# Reading a minibinder interface on CymR

The starting design is a 77-residue helical minibinder that lays helices 3 and 4 against CymR, a helix-turn-helix transcriptional regulator from the PVC group. All structures and binding effects here come from computation, not experiment.

Target: MKLLSEACDYGLRAVIWIAQRPDEPQKVKDIAEGIKAAPGYLIKVLQELTKAGILSARRGSQGGFLLRRDPTVLTALDVINAIDPLERIETCPVDIESHLSGLCPMHRCIDDAMARIEETFRCTTIADVIASFPTAETFCKAMAPPRSATTAGSGGSSRARP

Starting design: PSAKNMSEEDLMKLIRKVYKDEISDEELEEIFEDADESFYEFMTKVLDKMAENYDEYEDEILALMYMMEMVLEIINQ

Structure prediction before any mutation:
Amino acid sequence: MKLLSEACDYGLRAVIWIAQRPDEPQKVKDIAEGIKAAPGYLIKVLQELTKAGILSARRGSQGGFLLRRDPTVLTALDVINAIDPLERIETCPVDIESHLSGLCPMHRCIDDAMARIEETFRCTTIADVIASFPTAETFCKAMAPPRSATTAGSGGSSRARP
Amino acid sequence: PSAKNMSEEDLMKLIRKVYKDEISDEELEEIFEDADESFYEFMTKVLDKMAENYDEYEDEILALMYMMEMVLEIINQ
Repeated sequence: MKLLSEACDYGLRAVIWIAQRPDEPQKVKDIAEGIKAAPGYLIKVLQELTKAGILSARRGSQGGFLLRRDPTVLTALDVINAIDPLERIETCPVDIESHLSGLCPMHRCIDDAMARIEETFRCTTIADVIASFPTAETFCKAMAPPRSATTAGSGGSSRARP
Repeated sequence: PSAKNMSEEDLMKLIRKVYKDEISDEELEEIFEDADESFYEFMTKVLDKMAENYDEYEDEILALMYMMEMVLEIINQ
């Protein structure tokens, strides 16, 4: 199914990857390995996201990409619109004289479906997607934070058994 | 040394390397006159070319994108 361009798919994956690692700039190589993307293609996507003010670049040996927007308000639709917006049908693609004033019933139905898809993405924040990872283990394991991340302190008493 | 503090001279050397002498000194001087939208657009083209050989330009790509972000802020005020 081709609802989203490949660029949008990589953009969403990249934003999610970066948002899961706040305050840790992510180099292109790290993102590319994490989301299974070719680095050269990913650079174009990252540039579009930076131009849109979604990402910020930090130079130097400790540099990389950071999320510039708050993931609790940044939506999937914001990311899609920064890269390759969904198309809407505004005029009938069939050149029938009775359709000159607008969409016929069939294409109006299709455009209404597109509007619902846009609304779904507008209402889905990046934080919403991240919060779903524990319940959707099969969704995208490559996007999970590294296992070497510090375990929750309250759960670290497993060594209490002599 | 790292490429974290790319000077204008370093950037011009990079552009000449990426374009393999296909860009004249006059064109470069015109591009570097102002940090404006045409400068930003040209740097996007430089990025596209470097992306074709990502392994060679990894640090330079990051430095260029950082600079482009600063240029965009100047343009947008």

Binder L47, A51, Y54 and I61 gather around target I43, while binder M65 rests against target L46, Q47 and F65. Binder L62 and Y66 lie along the target's strand and loop around R59, which the binder's N-terminal loop also reaches. Farther along, binder E69 and E73 pair with target R68, and binder Y40 and L72 meet target K51.

Every edit is to the binder. Each mutant is built from, and compared with, the best design so far, called the working design.

## The helix 4 face

Would Y54I/L62S count as an affinity-maturing change?

Result: No, predicted affinity erodes. Binder I54 still touches target V28, P39 and I43, but lacks the tyrosine's hydrogen bond to the target K29 backbone. Binder S62 hydrogen-bonds to the target R58 backbone yet covers less of that loop than leucine. Binder A51 also loses its packing. Reduced coverage may outweigh the new polar contacts, and the starting design stays.

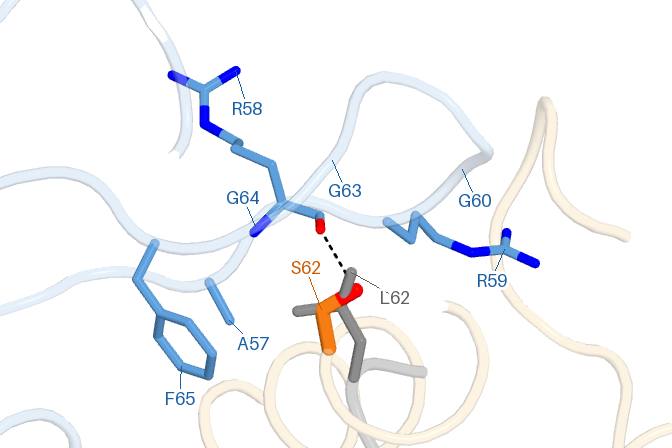
L62S near target R58, G64 and F65, with the old side chain gray, the new one orange and target residues blue. Here and below, any dashes link polar atoms that lie close in one sampled model; only those that persist from model to model count as bonds in the text.

Does E58A/M65L help or hurt?

Result: It hurts predicted binding badly, and the mutant cannot be placed reliably. Binder E58 only grazes target K27 and K29, whereas M65 is nested against target L46, Q47 and F65. Branched leucine may fit there less well than flexible methionine, though neither edit is tested alone.

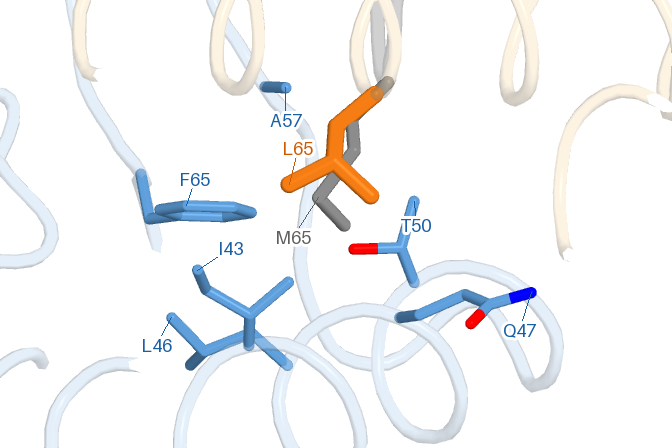
M65L among target I43, L46, Q47 and F65.

Consider Y66D/L72D. Does it raise, lower or preserve binding?

Result: It lowers predicted binding and leaves the docking uncertain. In the working design, binder Y66 lies against target A57 and R59, and L72 against target K51. Aspartate complements those basic residues in charge, but is probably too short and polar to replace packing along their side chains.

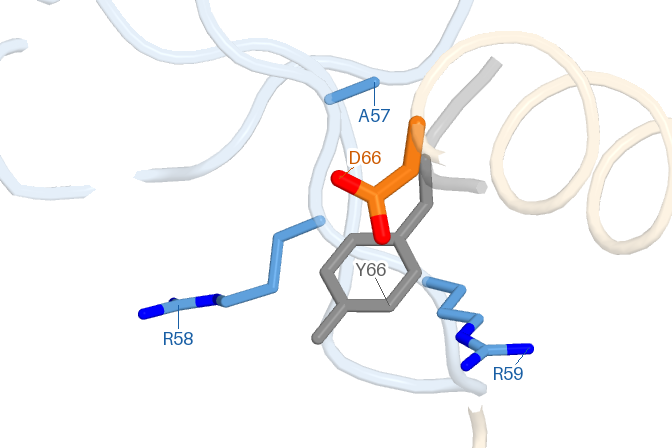
Y66D beside target A57, R58 and R59.

Does I61F/M65Y/E73Q compromise binding?

Result: Yes, severely in the prediction, with no dependable bound arrangement. Aromatic rings replace binder I61, which touches target I43, and binder M65, which reaches target L46 and F65. They may crowd this hydrophobic center, while glutamine removes the charge that pairs binder E73 with target R68.

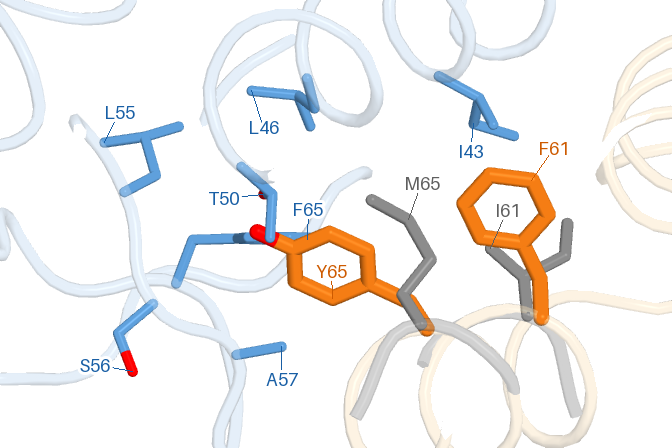
M65Y and I61F, laid onto the earlier design's pose, near target I43, L46 and F65.

Would K4M/L62H/E69K mature affinity?

Result: No, predicted affinity falls sharply, and the model settles on no clear placement. Binder K4 bonds to target R59 through its backbone, and L62 covers the adjoining loop. Binder E69 hydrogen-bonds to target S56 and the A57 backbone and forms a salt bridge with R68. Reversing that charge is a plausible culprit, although three edits share the result.

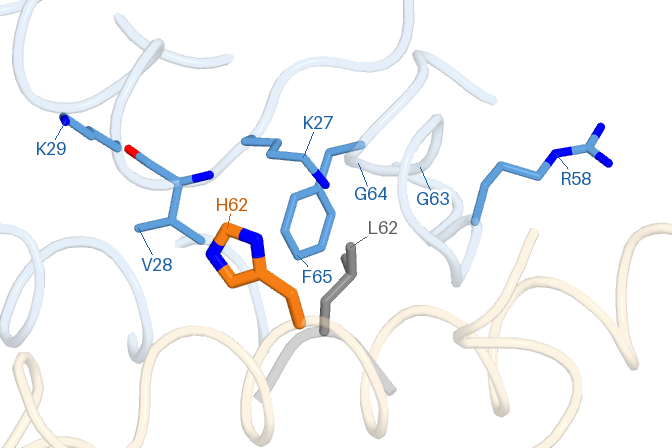
L62H, laid onto the earlier design's pose, near target K27, R58 and F65.

Does A51F/Y54I/Y66D help or hurt?

Result: It is predicted to hurt greatly, and the binding mode is unresolved. Binder A51 sits against target G40 and I43, where phenylalanine may lack room. The other edits strip the rings that meet target P39 and R59. The starting design remains the working design.

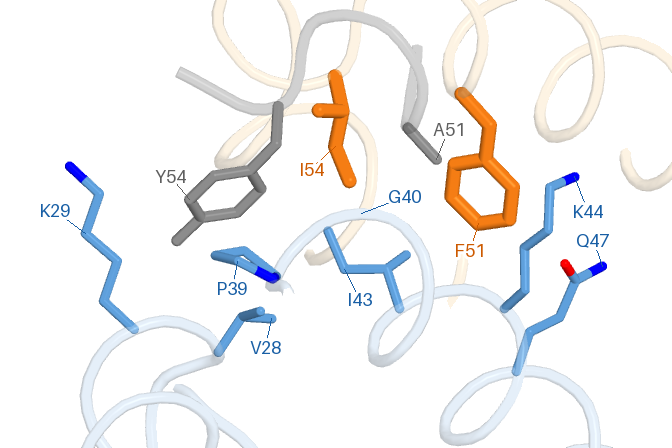
Y54I and A51F near target V28, P39, G40 and I43.

## The rim near target K51 and R68

Consider M67L/L72W. Does binding rise, fall or hold?

Result: Predicted binding rises. Binder W72 keeps leucine's contact with target K51 and adds a hydrogen bond to its backbone, although binder A51 slips off target G40. Tryptophan offers both a broad face for a lysine's carbon chain and an NH donor. Binder position 67 has no lasting target contact, but an indirect contribution remains possible. Both edits enter the working design.

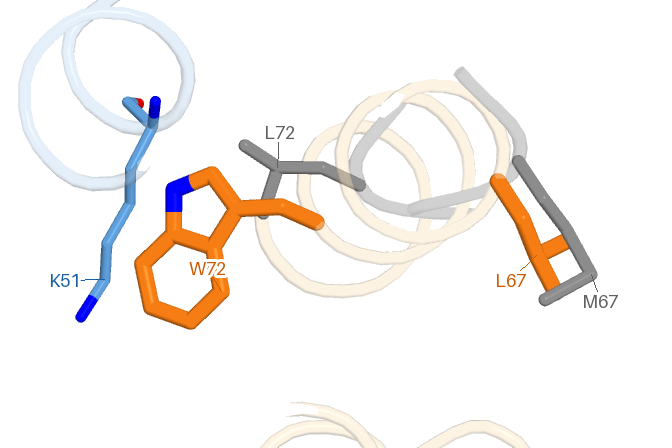
L72W and M67L, with target K51.

Does K4H/Y40F/E73P compromise binding?

Result: Yes, predicted binding drops steeply. Binder F40 still meets target K51 but has no hydroxyl to bond with target Q47. Binder H4 lets go of target R59, and P73 gives up the salt bridge to target R68. Proline may also distort helix 4, which would fit the loss of the neighboring W72 hydrogen bond.

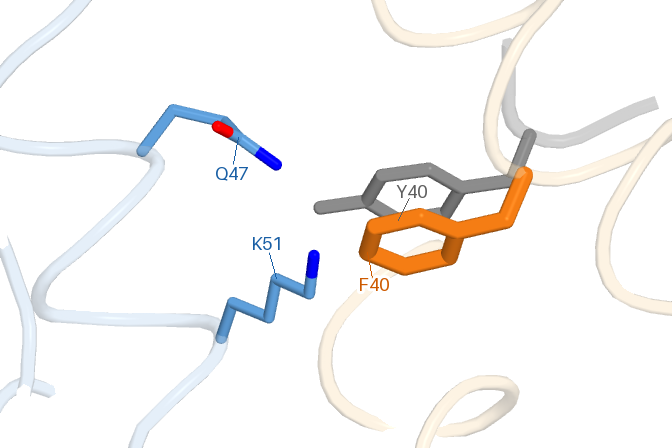
Y40F beside target Q47 and K51.

Would Y54M/E69D/E73Q be affinity-maturing?

Result: No, predicted affinity erodes heavily. Binder M54 keeps the hydrophobic contacts but loses target K29. Binder D69 retains the salt bridge to target R68 yet no longer bonds to target S56 or A57, suggesting that glutamate's length matters as well as its charge. Neutral binder Q73 only brushes target R68.

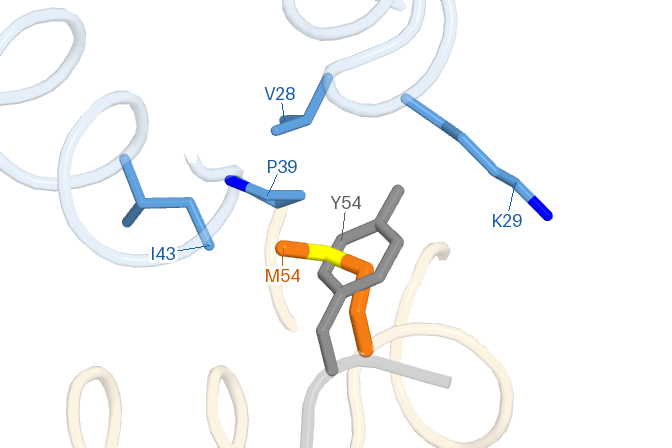
Y54M against target V28, K29, P39 and I43.

Does Y40F/L47G/Y66W help or hurt?

Result: It hurts substantially in the prediction. Binder F40 again forfeits the bond to target Q47, while G47 abandons target I43 and may loosen helix 3. Binder W66 adds contact with target R58, but L62 loses that contact and the binder's N-terminal loop releases target R59. Any benefit from the larger ring is hidden.

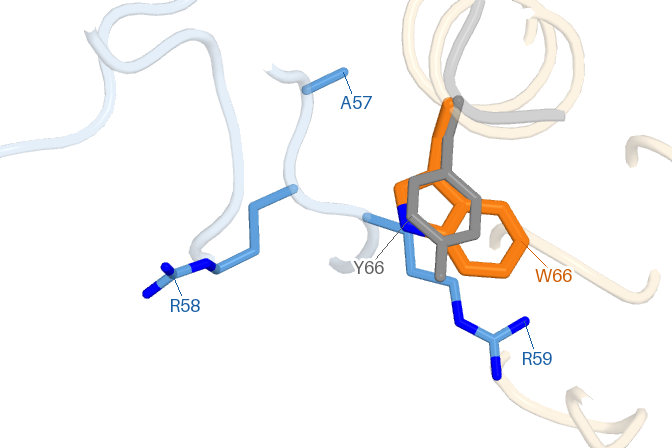
Y66W along target A57, R58 and R59.

## Around the target's R59 loop

Consider L47G/I61E/L62Q. What happens to binding?

Result: Predicted binding is much lower, with no trustworthy model of the complex. Binder L47 and I61 both shield target I43, so the edits remove one hydrophobic partner and put a charge in place of the other. That likely costs packing. What glutamine does in place of binder L62, beside the target loop, cannot be separated out.

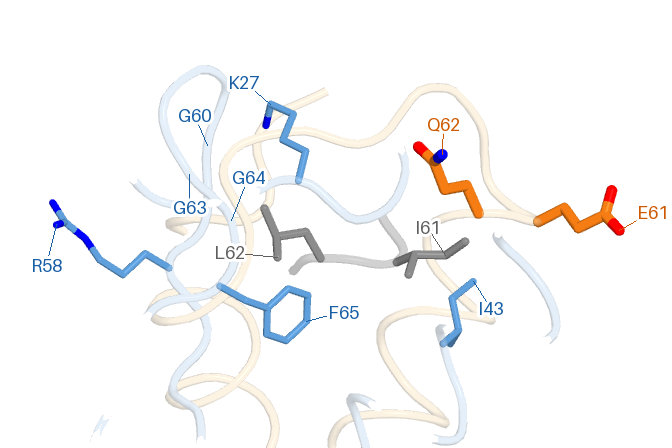
L62Q and I61E, laid onto the earlier design's pose, near target K27, I43, R58 and F65.

Does A3L/N5V/E58R compromise binding?

Result: Yes, it is expected to weaken binding greatly, and the mutant's position is uncertain. In the working design, binder A3 bonds to target R59 through its backbone and N5 only skims it. Binder R58 would bring positive charge near target K27 and K29. Repulsion is possible, but these light contacts do not establish a cause.

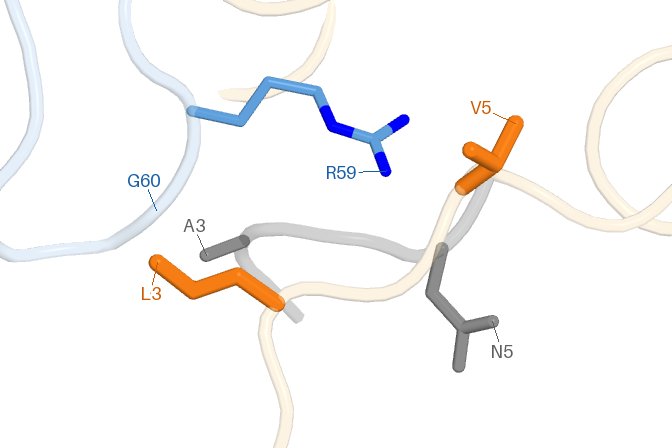
A3L and N5V, laid onto the earlier design's pose, near target R59 and G60.

Would Y40R/L62D count as affinity-maturing?

Result: Yes, predicted affinity improves greatly. Binder D62 leaves leucine's contacts behind, lying against target K27 and hydrogen-bonding to the V28 backbone. A short carboxylate plausibly suits this basic corner in a way that serine, histidine and glutamine may not. Target R59 changes partners, leaving the binder's N-terminal loop for binder V18 and a salt bridge with D21.

Binder R40, meanwhile, loses the bond to target Q47 and sits near the like charge of target K51, and the W72 hydrogen bond disappears. The contacts thus point toward D62, without isolating it. Both edits are carried forward.

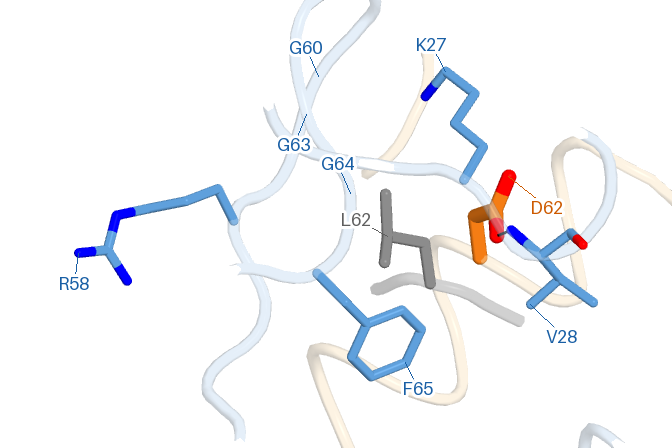
L62D near target K27, V28, R58 and F65.

## Helix 3 and its neighbors

Does E29D/R40Y/W72L help or hurt?

Result: It hurts predicted binding markedly. The restored binder Y40 removes the like-charge pairing but hardly reaches target Q47, and L72 offers target K51 a smaller surface. Binder position 29, in helix 2, stays off the target. Binder V18 and D21 also lose target R59, a distant change that the local contacts do not explain.

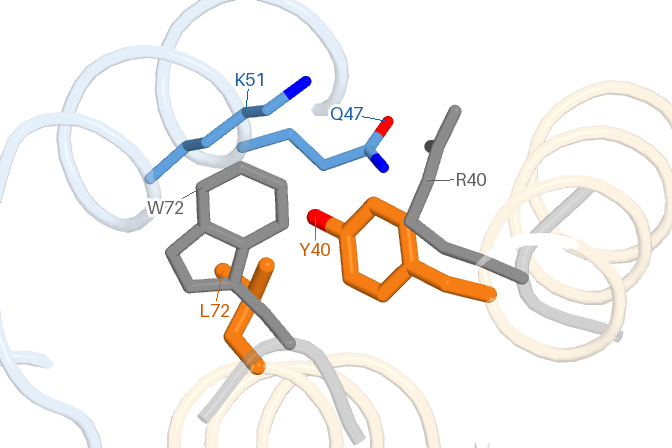
W72L and R40Y beside target Q47 and K51.

Consider Y19L/E29D/R40Y. Does it raise, lower or preserve binding?

Result: It raises predicted binding. Binder Y40 now hydrogen-bonds to target Q47 and leans on K51. Binder T44 also bonds to target Q47, and W72 regains its bond to the target K51 backbone, though binder V18 and L47 each give up a contact.

This mutant shares E29D/R40Y with the previous one, so their different outcomes trace to keeping W72, adding Y19L, or both. Binder position 19, in helix 1, has no steady hold on the target, making W72 the more direct explanation. All three edits join the working design.

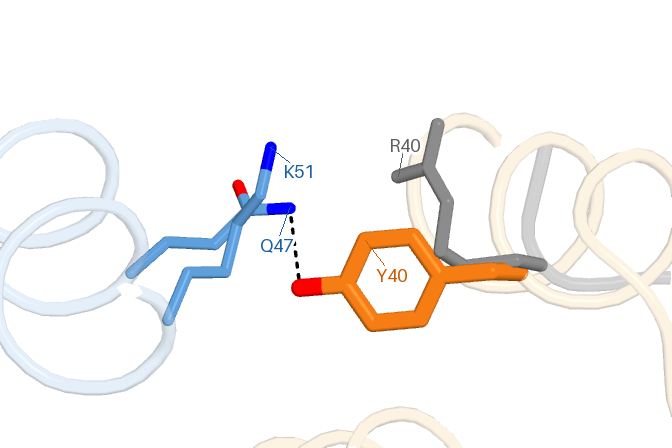
R40Y beside target Q47 and K51.

Does L47V/D59E compromise binding?

Result: Yes, the predicted loss is large. Binder V47 scarcely reaches target I43, and valine also favors helices less than leucine does. Binder position 59 stays off the target with either acid. Binder D21, I23 and D25 all lose their hold on target R59, which neither edit directly explains.

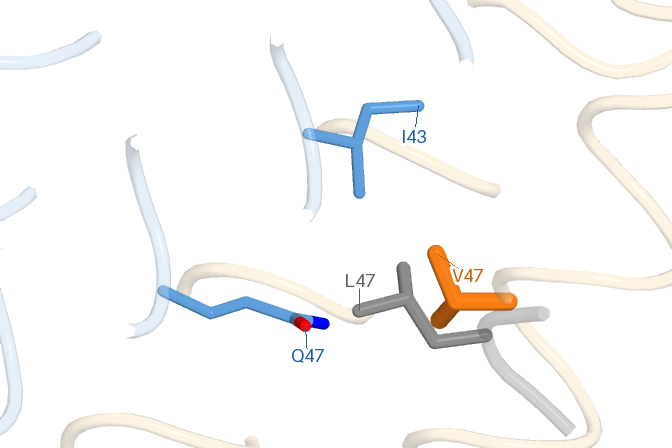
L47V near target I43 and Q47.

Would R16K/Y54F mature affinity?

Result: No, predicted affinity stays about flat. Binder F54 keeps the packing against target V28, K29, P39 and I43 while losing the hydrogen bond to the K29 backbone, and binder E58 gains contact with target K29. Binder position 16 remains off the target. The ring therefore seems more important than its hydroxyl. The working design is unchanged.

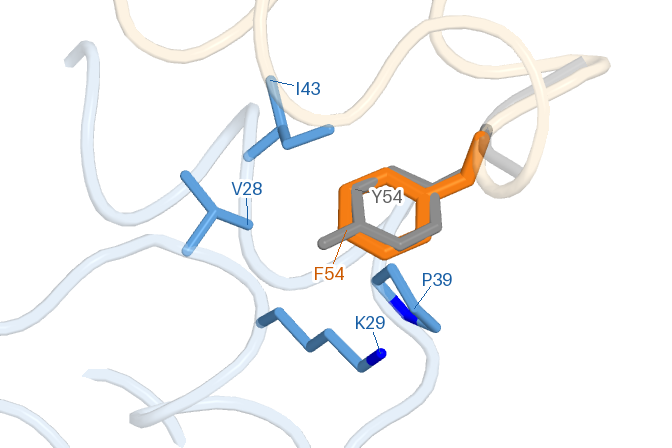
Y54F against target V28, K29, P39 and I43.

## The whole interface

The best design carries Y19L/E29D/L62D/M67L/L72W. It is predicted to bind far better than the start, with a confidently modelled interface.

Final design: PSAKNMSEEDLMKLIRKVLKDEISDEELDEIFEDADESFYEFMTKVLDKMAENYDEYEDEIDALMYLMEMVWEIINQ

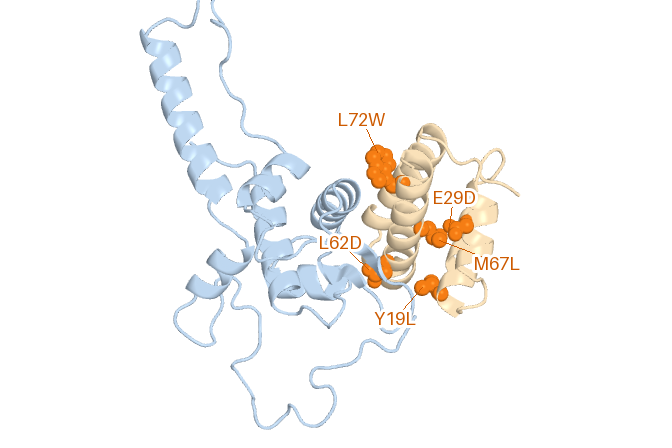
The final complex, with the target pale blue, the binder pale orange and side chains that differ from the start as orange spheres.

The predictions favor a hydrophobic center: binder L47, I61 and M65 around target I43, with an aromatic ring at binder position 54. At the rim, they favor binder Y40 and W72 against target K51, with the Y40 hydroxyl reaching target Q47, and binder Y66 along target A57 to R59.

Around that center, they favor acids facing the target's basic residues. Binder D62 meets target K27, D21 and D25 hold target R59, D48 pairs with target K44, and E58 with target K29. Binder E69 and E73 engage target R68, with E69 long enough to bond to the adjacent strand too.

Since every mutant combines edits, the warnings are inferences. The predictions disfavor shrinking binder L47, crowding positions 51, 61 or 65, putting charge against target I43, and trading the packing at binder 66 and 72 for aspartate. They also argue against shortening or reversing binder E69 and against removing the acid at binder position 73.